Designing a nanobody against an Aeromicrobium DUF3553 protein

A leucine flanked by two glycines sits on a strand of the DUF3553 domain-containing protein from Aeromicrobium, in a site that also includes two arginines and a tryptophan. This site is the target for a nanobody, a single antibody domain with three variable loops (CDR1 to CDR3) on a framework. Nothing here was measured: all structures and effects come from a structure prediction model.

The target sequence: MPTSRRHHASSPFERPVEVPDEVYEVDARVSHDSWGLGRIVSLQGTRSAQVDFGDQVRHVPLPCRALVTL

The starting nanobody: QVQLVESGGGLVQAGGSLRLSCAASGFTLGDNPVAWFRRAPGKEREFVAAIIGSGGITFYTDSVKGRFTISRDHAKNTVSLQMNSLRPEDTAVYYCATWDERRSKNYWGQGTRVTVSA

Predicted structure:
Amino acid sequence: MPTSRRHHASSPFERPVEVPDEVYEVDARVSHDSWGLGRIVSLQGTRSAQVDFGDQVRHVPLPCRALVTL
Amino acid sequence: QVQLVESGGGLVQAGGSLRLSCAASGFTLGDNPVAWFRRAPGKEREFVAAIIGSGGITFYTDSVKGRFTISRDHAKNTVSLQMNSLRPEDTAVYYCATWDERRSKNYWGQGTRVTVSA
């Protein structure tokens, strides 16, 4: 995230973030490389997601490159 | 009773094209999410492409962007994957999967083999 100028606040953009696909929302459709299509049932902050893949709800630690929001 | 069946795989030379089809029986694909995955020999399965929603929003893994096109045919109750400019590394068994909203269940096909020779 880069830096703002005009607003005299000390909130610059200086996040060296390389993982842009980490935003997950409850009820979002997702794809997992191993488990297929699913739906997010709940989130524990940014640390994990509970995802319903039909056969069972699975705990997915985050970040997870195999888990893509659709 | 619910079934997905892939077809259209085969042997093709590098640079060639194939069109895969994923047909549903026992339920209507409709606007349900549908995705293609592939498993190359000795490798883990990976996401290839998906189509979701009534607007037909599509997603592709980076290695296939610009070469593969996923599409939906409501009348035939199918989803297709047009694969152009094929490369030997596209060699894999391709699987389709769908999330059936009414049953809250993920269904997989059995797979269709694609072999791309140099």

Residues are numbered sequentially along each chain, not by an antibody scheme. At the start, the binder's Pro33, Ala35, Trp99 and Asn106 surround that leucine, target Leu37. Its Phe47, Ala50, Ile52 and Phe59 gather around target Leu70, and its Glu101 forms salt bridges with target Arg29 and Arg39. A script picks the mutations, and each variant is built from and compared with the best design so far, the incumbent.

What happens with Pro33Glu in CDR1 and Phe59Tyr in CDR2?

Result: Predicted binding is about the same, and the incumbent stays. Glu33 keeps proline's contacts with target Arg29 and Leu37 and adds salt bridges to Arg29 and Arg39, while Tyr59 rests on target Leu70 as phenylalanine does. However, binder Glu101 loses its bridge to Arg29, and binder Ala50 leaves Leu70. The new acid may largely duplicate the existing one.

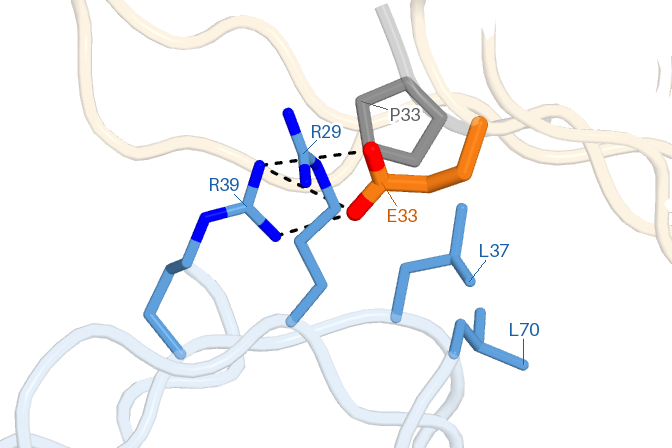
Pro33Glu, with the old side chain in gray, the new one in orange, and target Arg29, Leu37, Arg39 and Leu70 in blue. These views use one predicted model apiece and draw its polar contacts as dashes; some don't hold up in repeat predictions, and the text doesn't count them.

What does Lys105Thr do in CDR3?

Result: It is predicted to be harmless but brings no gain, so it is not kept. Both side chains only graze target Gly54, which suggests that the lysine's charge and length matter little here.

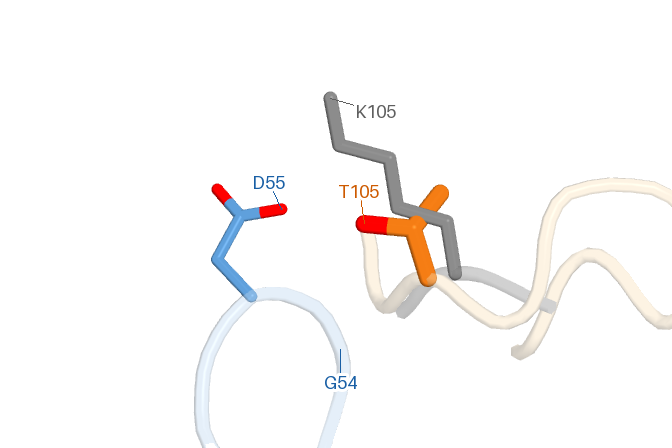
Lys105Thr beside target Gly54 and Asp55.

How does Ala35Asn, in CDR1, fare?

Result: The variant is predicted to bind more weakly and is dropped. Alanine's methyl group lies against target Leu37, whereas with asparagine the model cannot place the nanobody reliably. A larger, polar amide plausibly makes a poor neighbour for a hydrocarbon side chain.

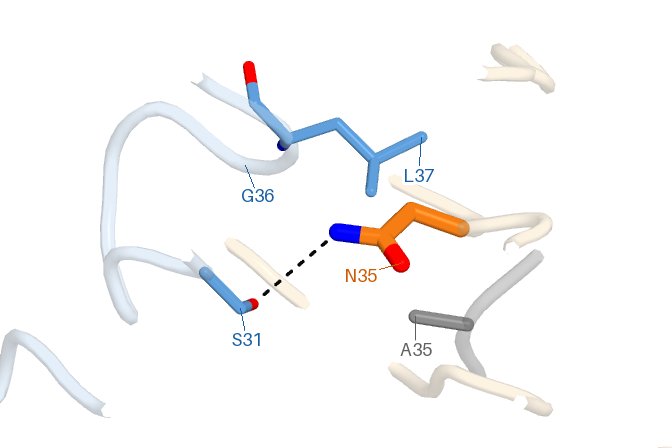
Ala35Asn with target Ser31, Gly36 and Leu37.

What about Ala50Glu in CDR2 together with Asn106Tyr in CDR3?

Result: The predicted effect is strongly negative. In the incumbent, Ala50 touches target Leu70, and Asn106 hydrogen bonds to the backbone of target Trp35 and Leu37. The variant has no dependable binding geometry. A charge beside a leucine or a ring in place of the amide could each be responsible.

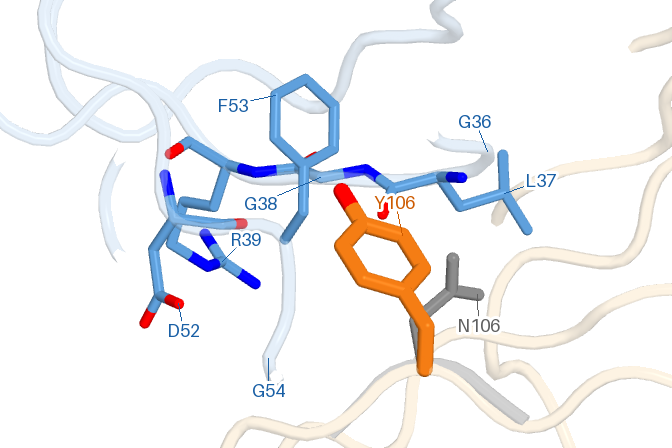
Asn106Tyr, overlaid on the earlier pose, near target Gly36, Leu37 and Phe53.

What comes of Ala97Lys, at the base of CDR3?

Result: This mutation is predicted to be harmful. Alanine makes only glancing contact with target Leu37, and the lysine variant yields no trustworthy complex. Light contact need not mean there is room for a long, charged side chain.

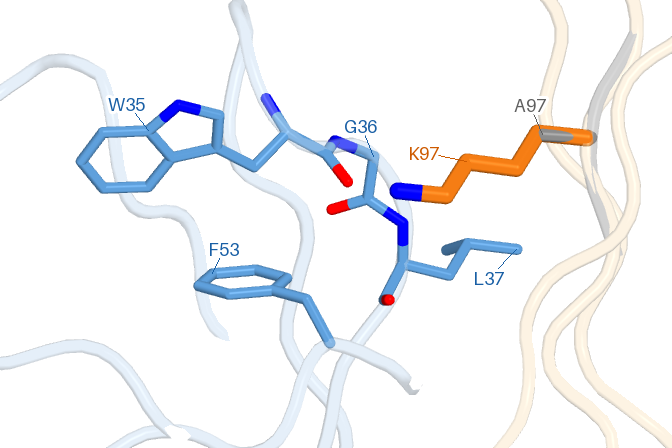
Ala97Lys, overlaid on the earlier pose, with target Trp35, Gly36, Leu37 and Phe53.

How do Ala50Trp in CDR2 and Glu101Tyr in CDR3 perform together?

Result: The model predicts weaker binding. The mutations replace a small contact with target Leu70 and the acid that pairs with target Arg29 and Arg39, and the new arrangement is too uncertain to read. Crowding, lost charge pairing or both may be at work.

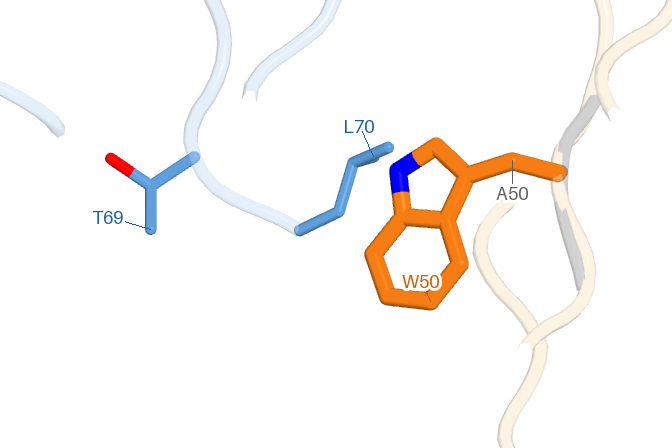
Ala50Trp, overlaid on the earlier pose, next to target Thr69 and Leu70.

What if Pro33Glu is paired with Glu101Gln?

Result: Predicted binding hardly changes, so the starting design remains the incumbent. Gln101 trades the salt bridges for a hydrogen bond to target Arg39. Glu33 gives up proline's contact with target Leu37 but bridges to both arginines. It appears that the negative charge can come from either loop.

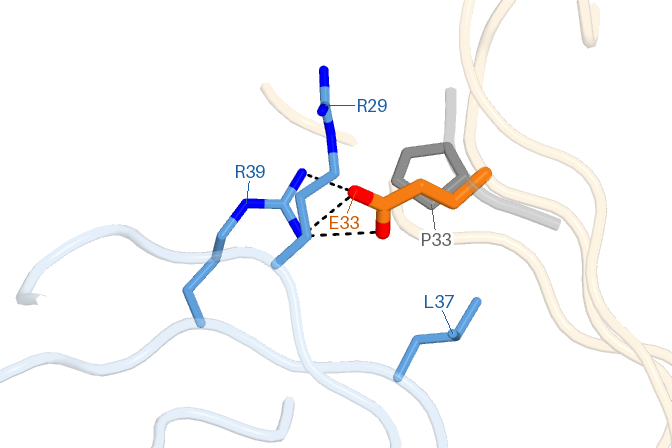
Pro33Glu with target Arg29, Leu37 and Arg39.

What does Ala35Tyr do in CDR1?

Result: The variant is predicted to bind much more weakly. Where alanine fits against target Leu37, tyrosine leaves the model without a convincing complex. Since asparagine is also unfavourable, limited space is the simplest reading.

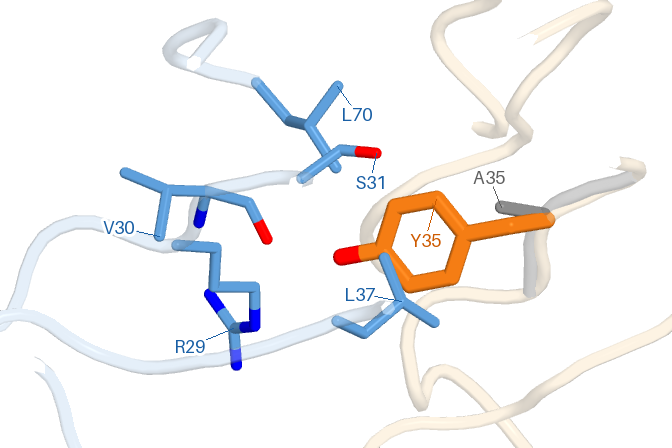
Ala35Tyr, overlaid on the earlier pose, among target Arg29, Ser31, Leu37 and Leu70.

How does Trp99Asn, in CDR3, turn out?

Result: It is predicted to bind more tightly and becomes the incumbent. Tryptophan spreads across target Leu37, Gly38, Asp52, Phe53 and Gly54. Asparagine keeps only Leu37, but adds a hydrogen bond to its backbone. Glycines leave the main chain accessible, so this patch, with its aspartate, may suit a polar group better than a broad ring.

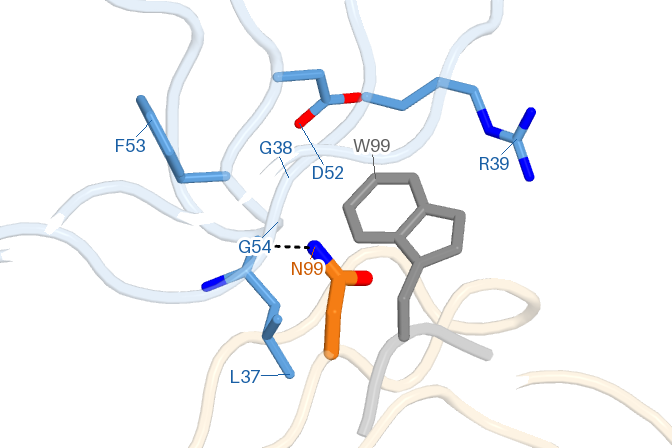
Trp99Asn with target Leu37, Gly38, Asp52, Phe53 and Gly54.

What follows from Leu29Phe in CDR1 and Ile57Arg in CDR2?

Result: The predicted effect is positive, and both mutations are carried forward. Neither position holds a consistent contact with the target, before or after. Elsewhere, binder Ser104 gains a hydrogen bond to target Asp52. An indirect shift of the loops is possible, but the contacts do not establish a cause or single out either mutation.

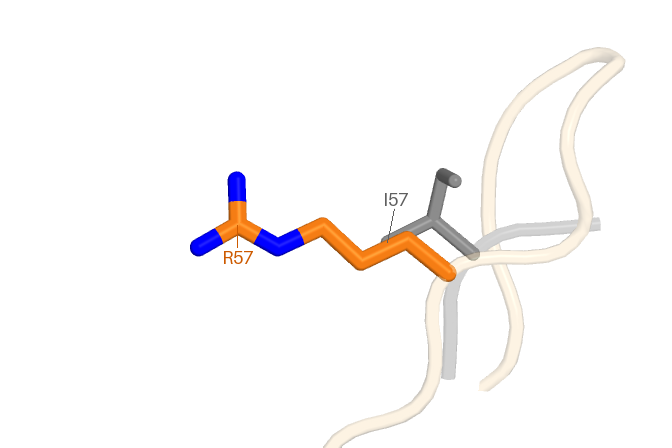
Ile57Arg, with no target residue near enough to be drawn.

What happens with Glu101Met in CDR3?

Result: It is predicted to be very harmful. In the incumbent, Glu101 forms a salt bridge with target Arg29. Methionine merely leans on that arginine, and binder Ile52 loses its own contact with it. Methionine has similar reach but no charge, and here no Glu33 stands in, so the missing acid is the likely cause.

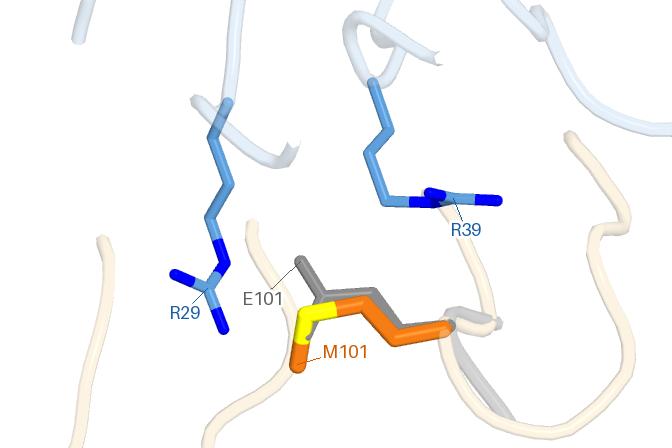
Glu101Met with target Arg29 and Arg39.

What is the effect of Asn106Gln, which lengthens a CDR3 side chain by one carbon?

Result: Tighter binding is predicted, making this the new incumbent. Both residues hydrogen bond to the backbone of target Trp35, Leu37 and Phe53. Asparagine's packing against Phe53 disappears, as does the bond from binder Ser104 to target Asp52. The longer amide may reach the backbone with less strain, though the contacts alone do not explain the gain.

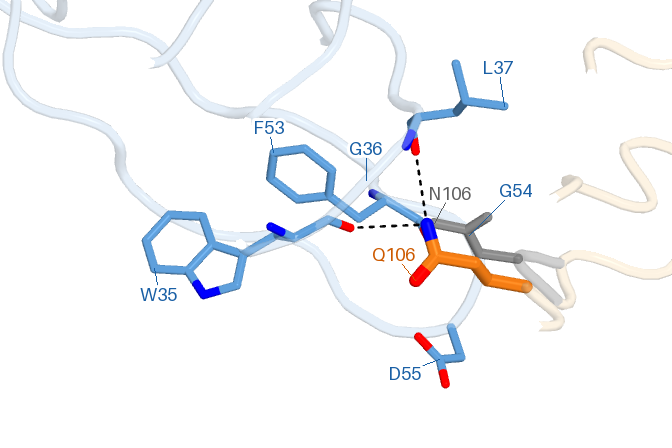
Asn106Gln with target Trp35, Leu37 and Phe53.

How does Ala35Tyr in CDR1 fare alongside Asn99Met in CDR3?

Result: The pair is predicted to bind far more weakly. Ala35 and Asn99 both touch target Leu37 in the incumbent, with Asn99 also bonding to its backbone, but the variant cannot be placed with confidence. Ala35Tyr is already strongly unfavourable alone, so this says little about methionine.

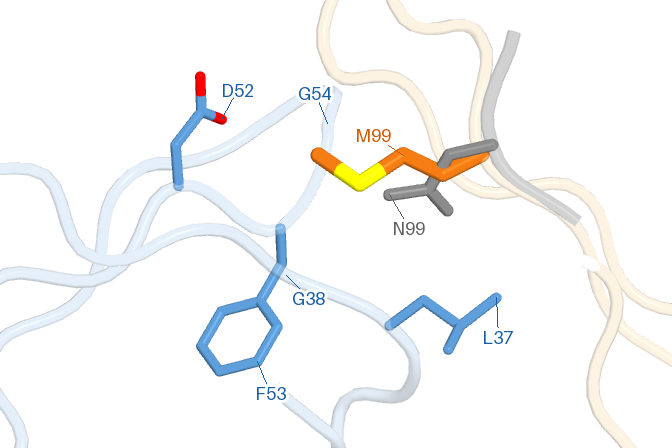
Asn99Met, overlaid on the earlier pose, near target Leu37, Gly38 and Asp52.

What about Val34Tyr in CDR1 with Phe59Leu in CDR2?

Result: The predicted effect is large and negative, though the contacts give no clear reason. Tyr34 only brushes target Leu37, as valine does, and Leu59 retains the contact with target Leu70. Binder Arg57 even gains a hydrogen bond to Leu70's backbone. Tyrosine might disturb the nanobody's own packing, or leucine might cover Leu70 less well than a ring.

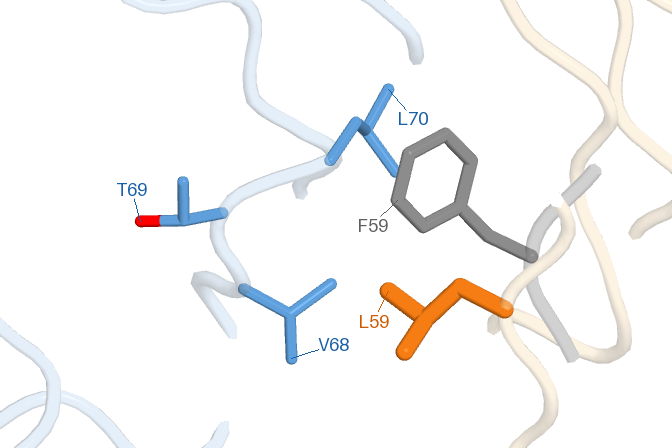
Phe59Leu beside target Val68, Thr69 and Leu70.

What does Asn99Arg do in CDR3?

Result: The predicted effect is neutral, and Asn99 stays. Arginine loses the backbone hydrogen bond but lies along target Leu37 and Gly38 and forms a salt bridge with target Asp52. It also comes close to the like charge of target Arg39. Binder Glu101 and Gln106 gain some packing, while Pro33 loses its contact with Leu37. These gains and costs may cancel.

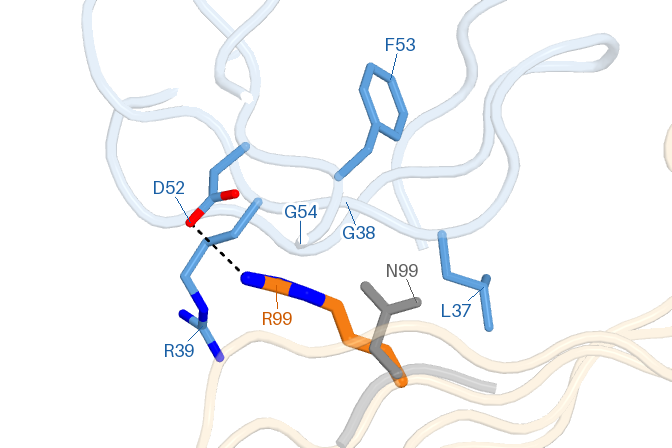
Asn99Arg with target Leu37, Gly38, Arg39 and Asp52.

What comes of Ala50Leu in CDR2 and Thr98Leu in CDR3?

Result: Together they are predicted to be very harmful. Ala50 sits against target Leu70 and Thr98 just skims target Leu37, whereas the double leucine variant finds no reliable placement. Every enlargement of Ala50 so far accompanies a loss, which hints at tight space, but each comes with a second mutation.

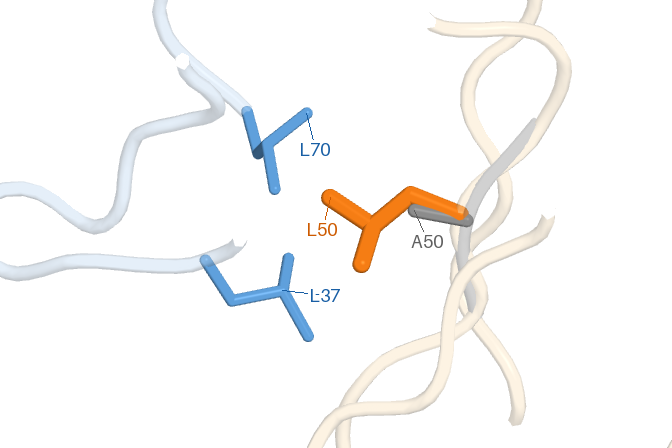
Ala50Leu, overlaid on the earlier pose, with target Leu37 and Leu70.

How do Ser104Gly and Gln106Asn, both in CDR3, perform?

Result: Much weaker binding is predicted. Glycine, like serine, scarcely meets target Gly54 and Asp55. Asn106 keeps the backbone hydrogen bonds and regains its packing on target Phe53, so the contacts do not account for the drop. Undoing the favourable Asn106Gln probably contributes, and glycine may also loosen the loop.

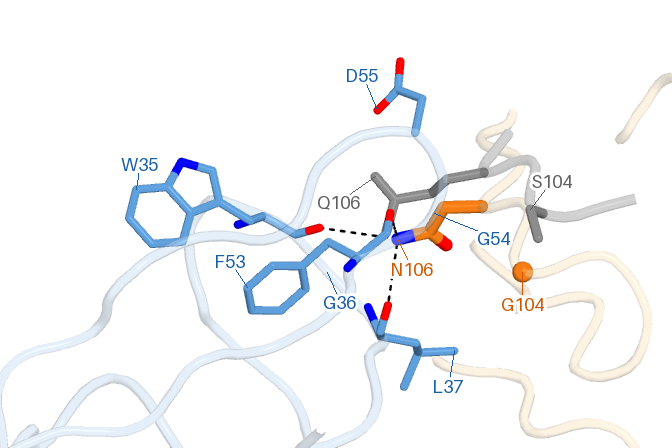
Gln106Asn and Ser104Gly with target Trp35, Leu37, Phe53, Gly54 and Asp55.

What does Gln106Ser do on its own?

Result: The variant is predicted to bind more weakly. Glutamine's hydrogen bonds to the backbone of target Trp35, Leu37 and Phe53 vanish, leaving serine against target Asp55. Serine is polar too, but it is probably too short to span the same backbone groups.

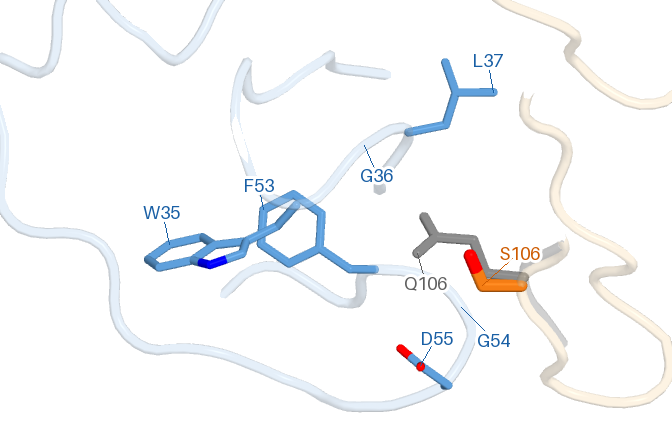
Gln106Ser with target Trp35, Leu37, Phe53 and Asp55.

What happens when Ile52Gln in CDR2 accompanies Gln106Asn?

Result: The predicted effect is strongly negative, and the incumbent stands. Ile52 touches both target Arg29 and Leu70, while Gln52 adds a hydrogen bond to Arg29 but lets go of Leu70. Asn106 keeps glutamine's backbone partners, and binder Arg45 gains a bond to the backbone of target Asp33. The new bonds seem not to offset the lost nonpolar contact, the shorter amide or both.

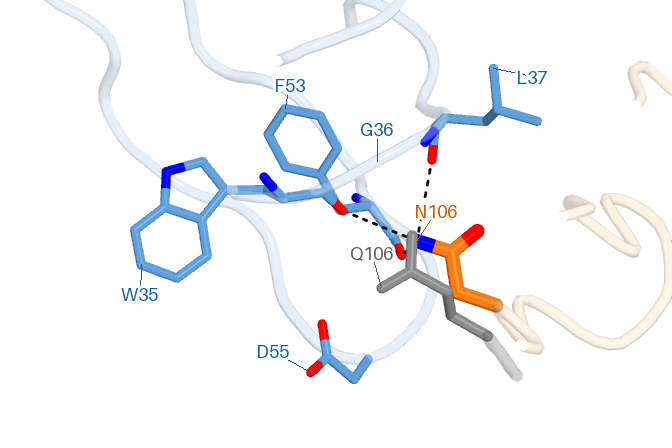
Gln106Asn with target Trp35, Leu37 and Phe53.

The best design overall carries Leu29Phe, Ile57Arg, Trp99Asn and Asn106Gln. It is predicted to bind much more tightly than the starting nanobody, and its interface is modelled with confidence.

Its sequence: QVQLVESGGGLVQAGGSLRLSCAASGFTFGDNPVAWFRRAPGKEREFVAAIIGSGGRTFYTDSVKGRFTISRDHAKNTVSLQMNSLRPEDTAVYYCATNDERRSKQYWGQGTRVTVSA

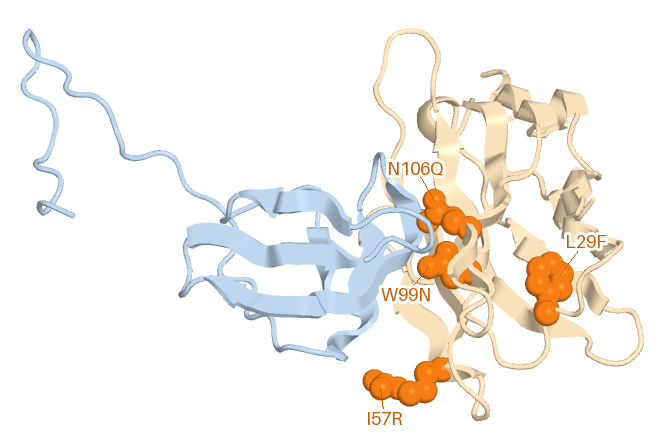
The whole final complex, with the target in pale blue, the binder in pale orange and the side chains that differ from the start as orange spheres.

The predictions favour a binder that offers hydrogen bonds to the backbone around target Leu37. Glutamine does best among the residues tried at binder position 106, bonding to target Trp35, Leu37 and Phe53. At binder position 99, asparagine is preferred to tryptophan, and arginine does about as well through different contacts. Target Arg29 and Arg39 call for an acid, supplied by binder Glu101 or alternatively Glu33, with no evident benefit from having both.

Around these polar contacts, the predictions favour close nonpolar packing: the binder's Ala35 against target Leu37 and, on the less certain evidence of paired mutations, its Ala50, Ile52 and an aromatic residue at 59 around target Leu70. Framework residues Phe37, Arg45, Phe47 and Trp108 complete the interface but remain untested. The changes to avoid are larger side chains at binder position 35 and probably 50, lysine at 97, a shorter side chain at 106, and any mutation that leaves the target's arginines without an acidic partner.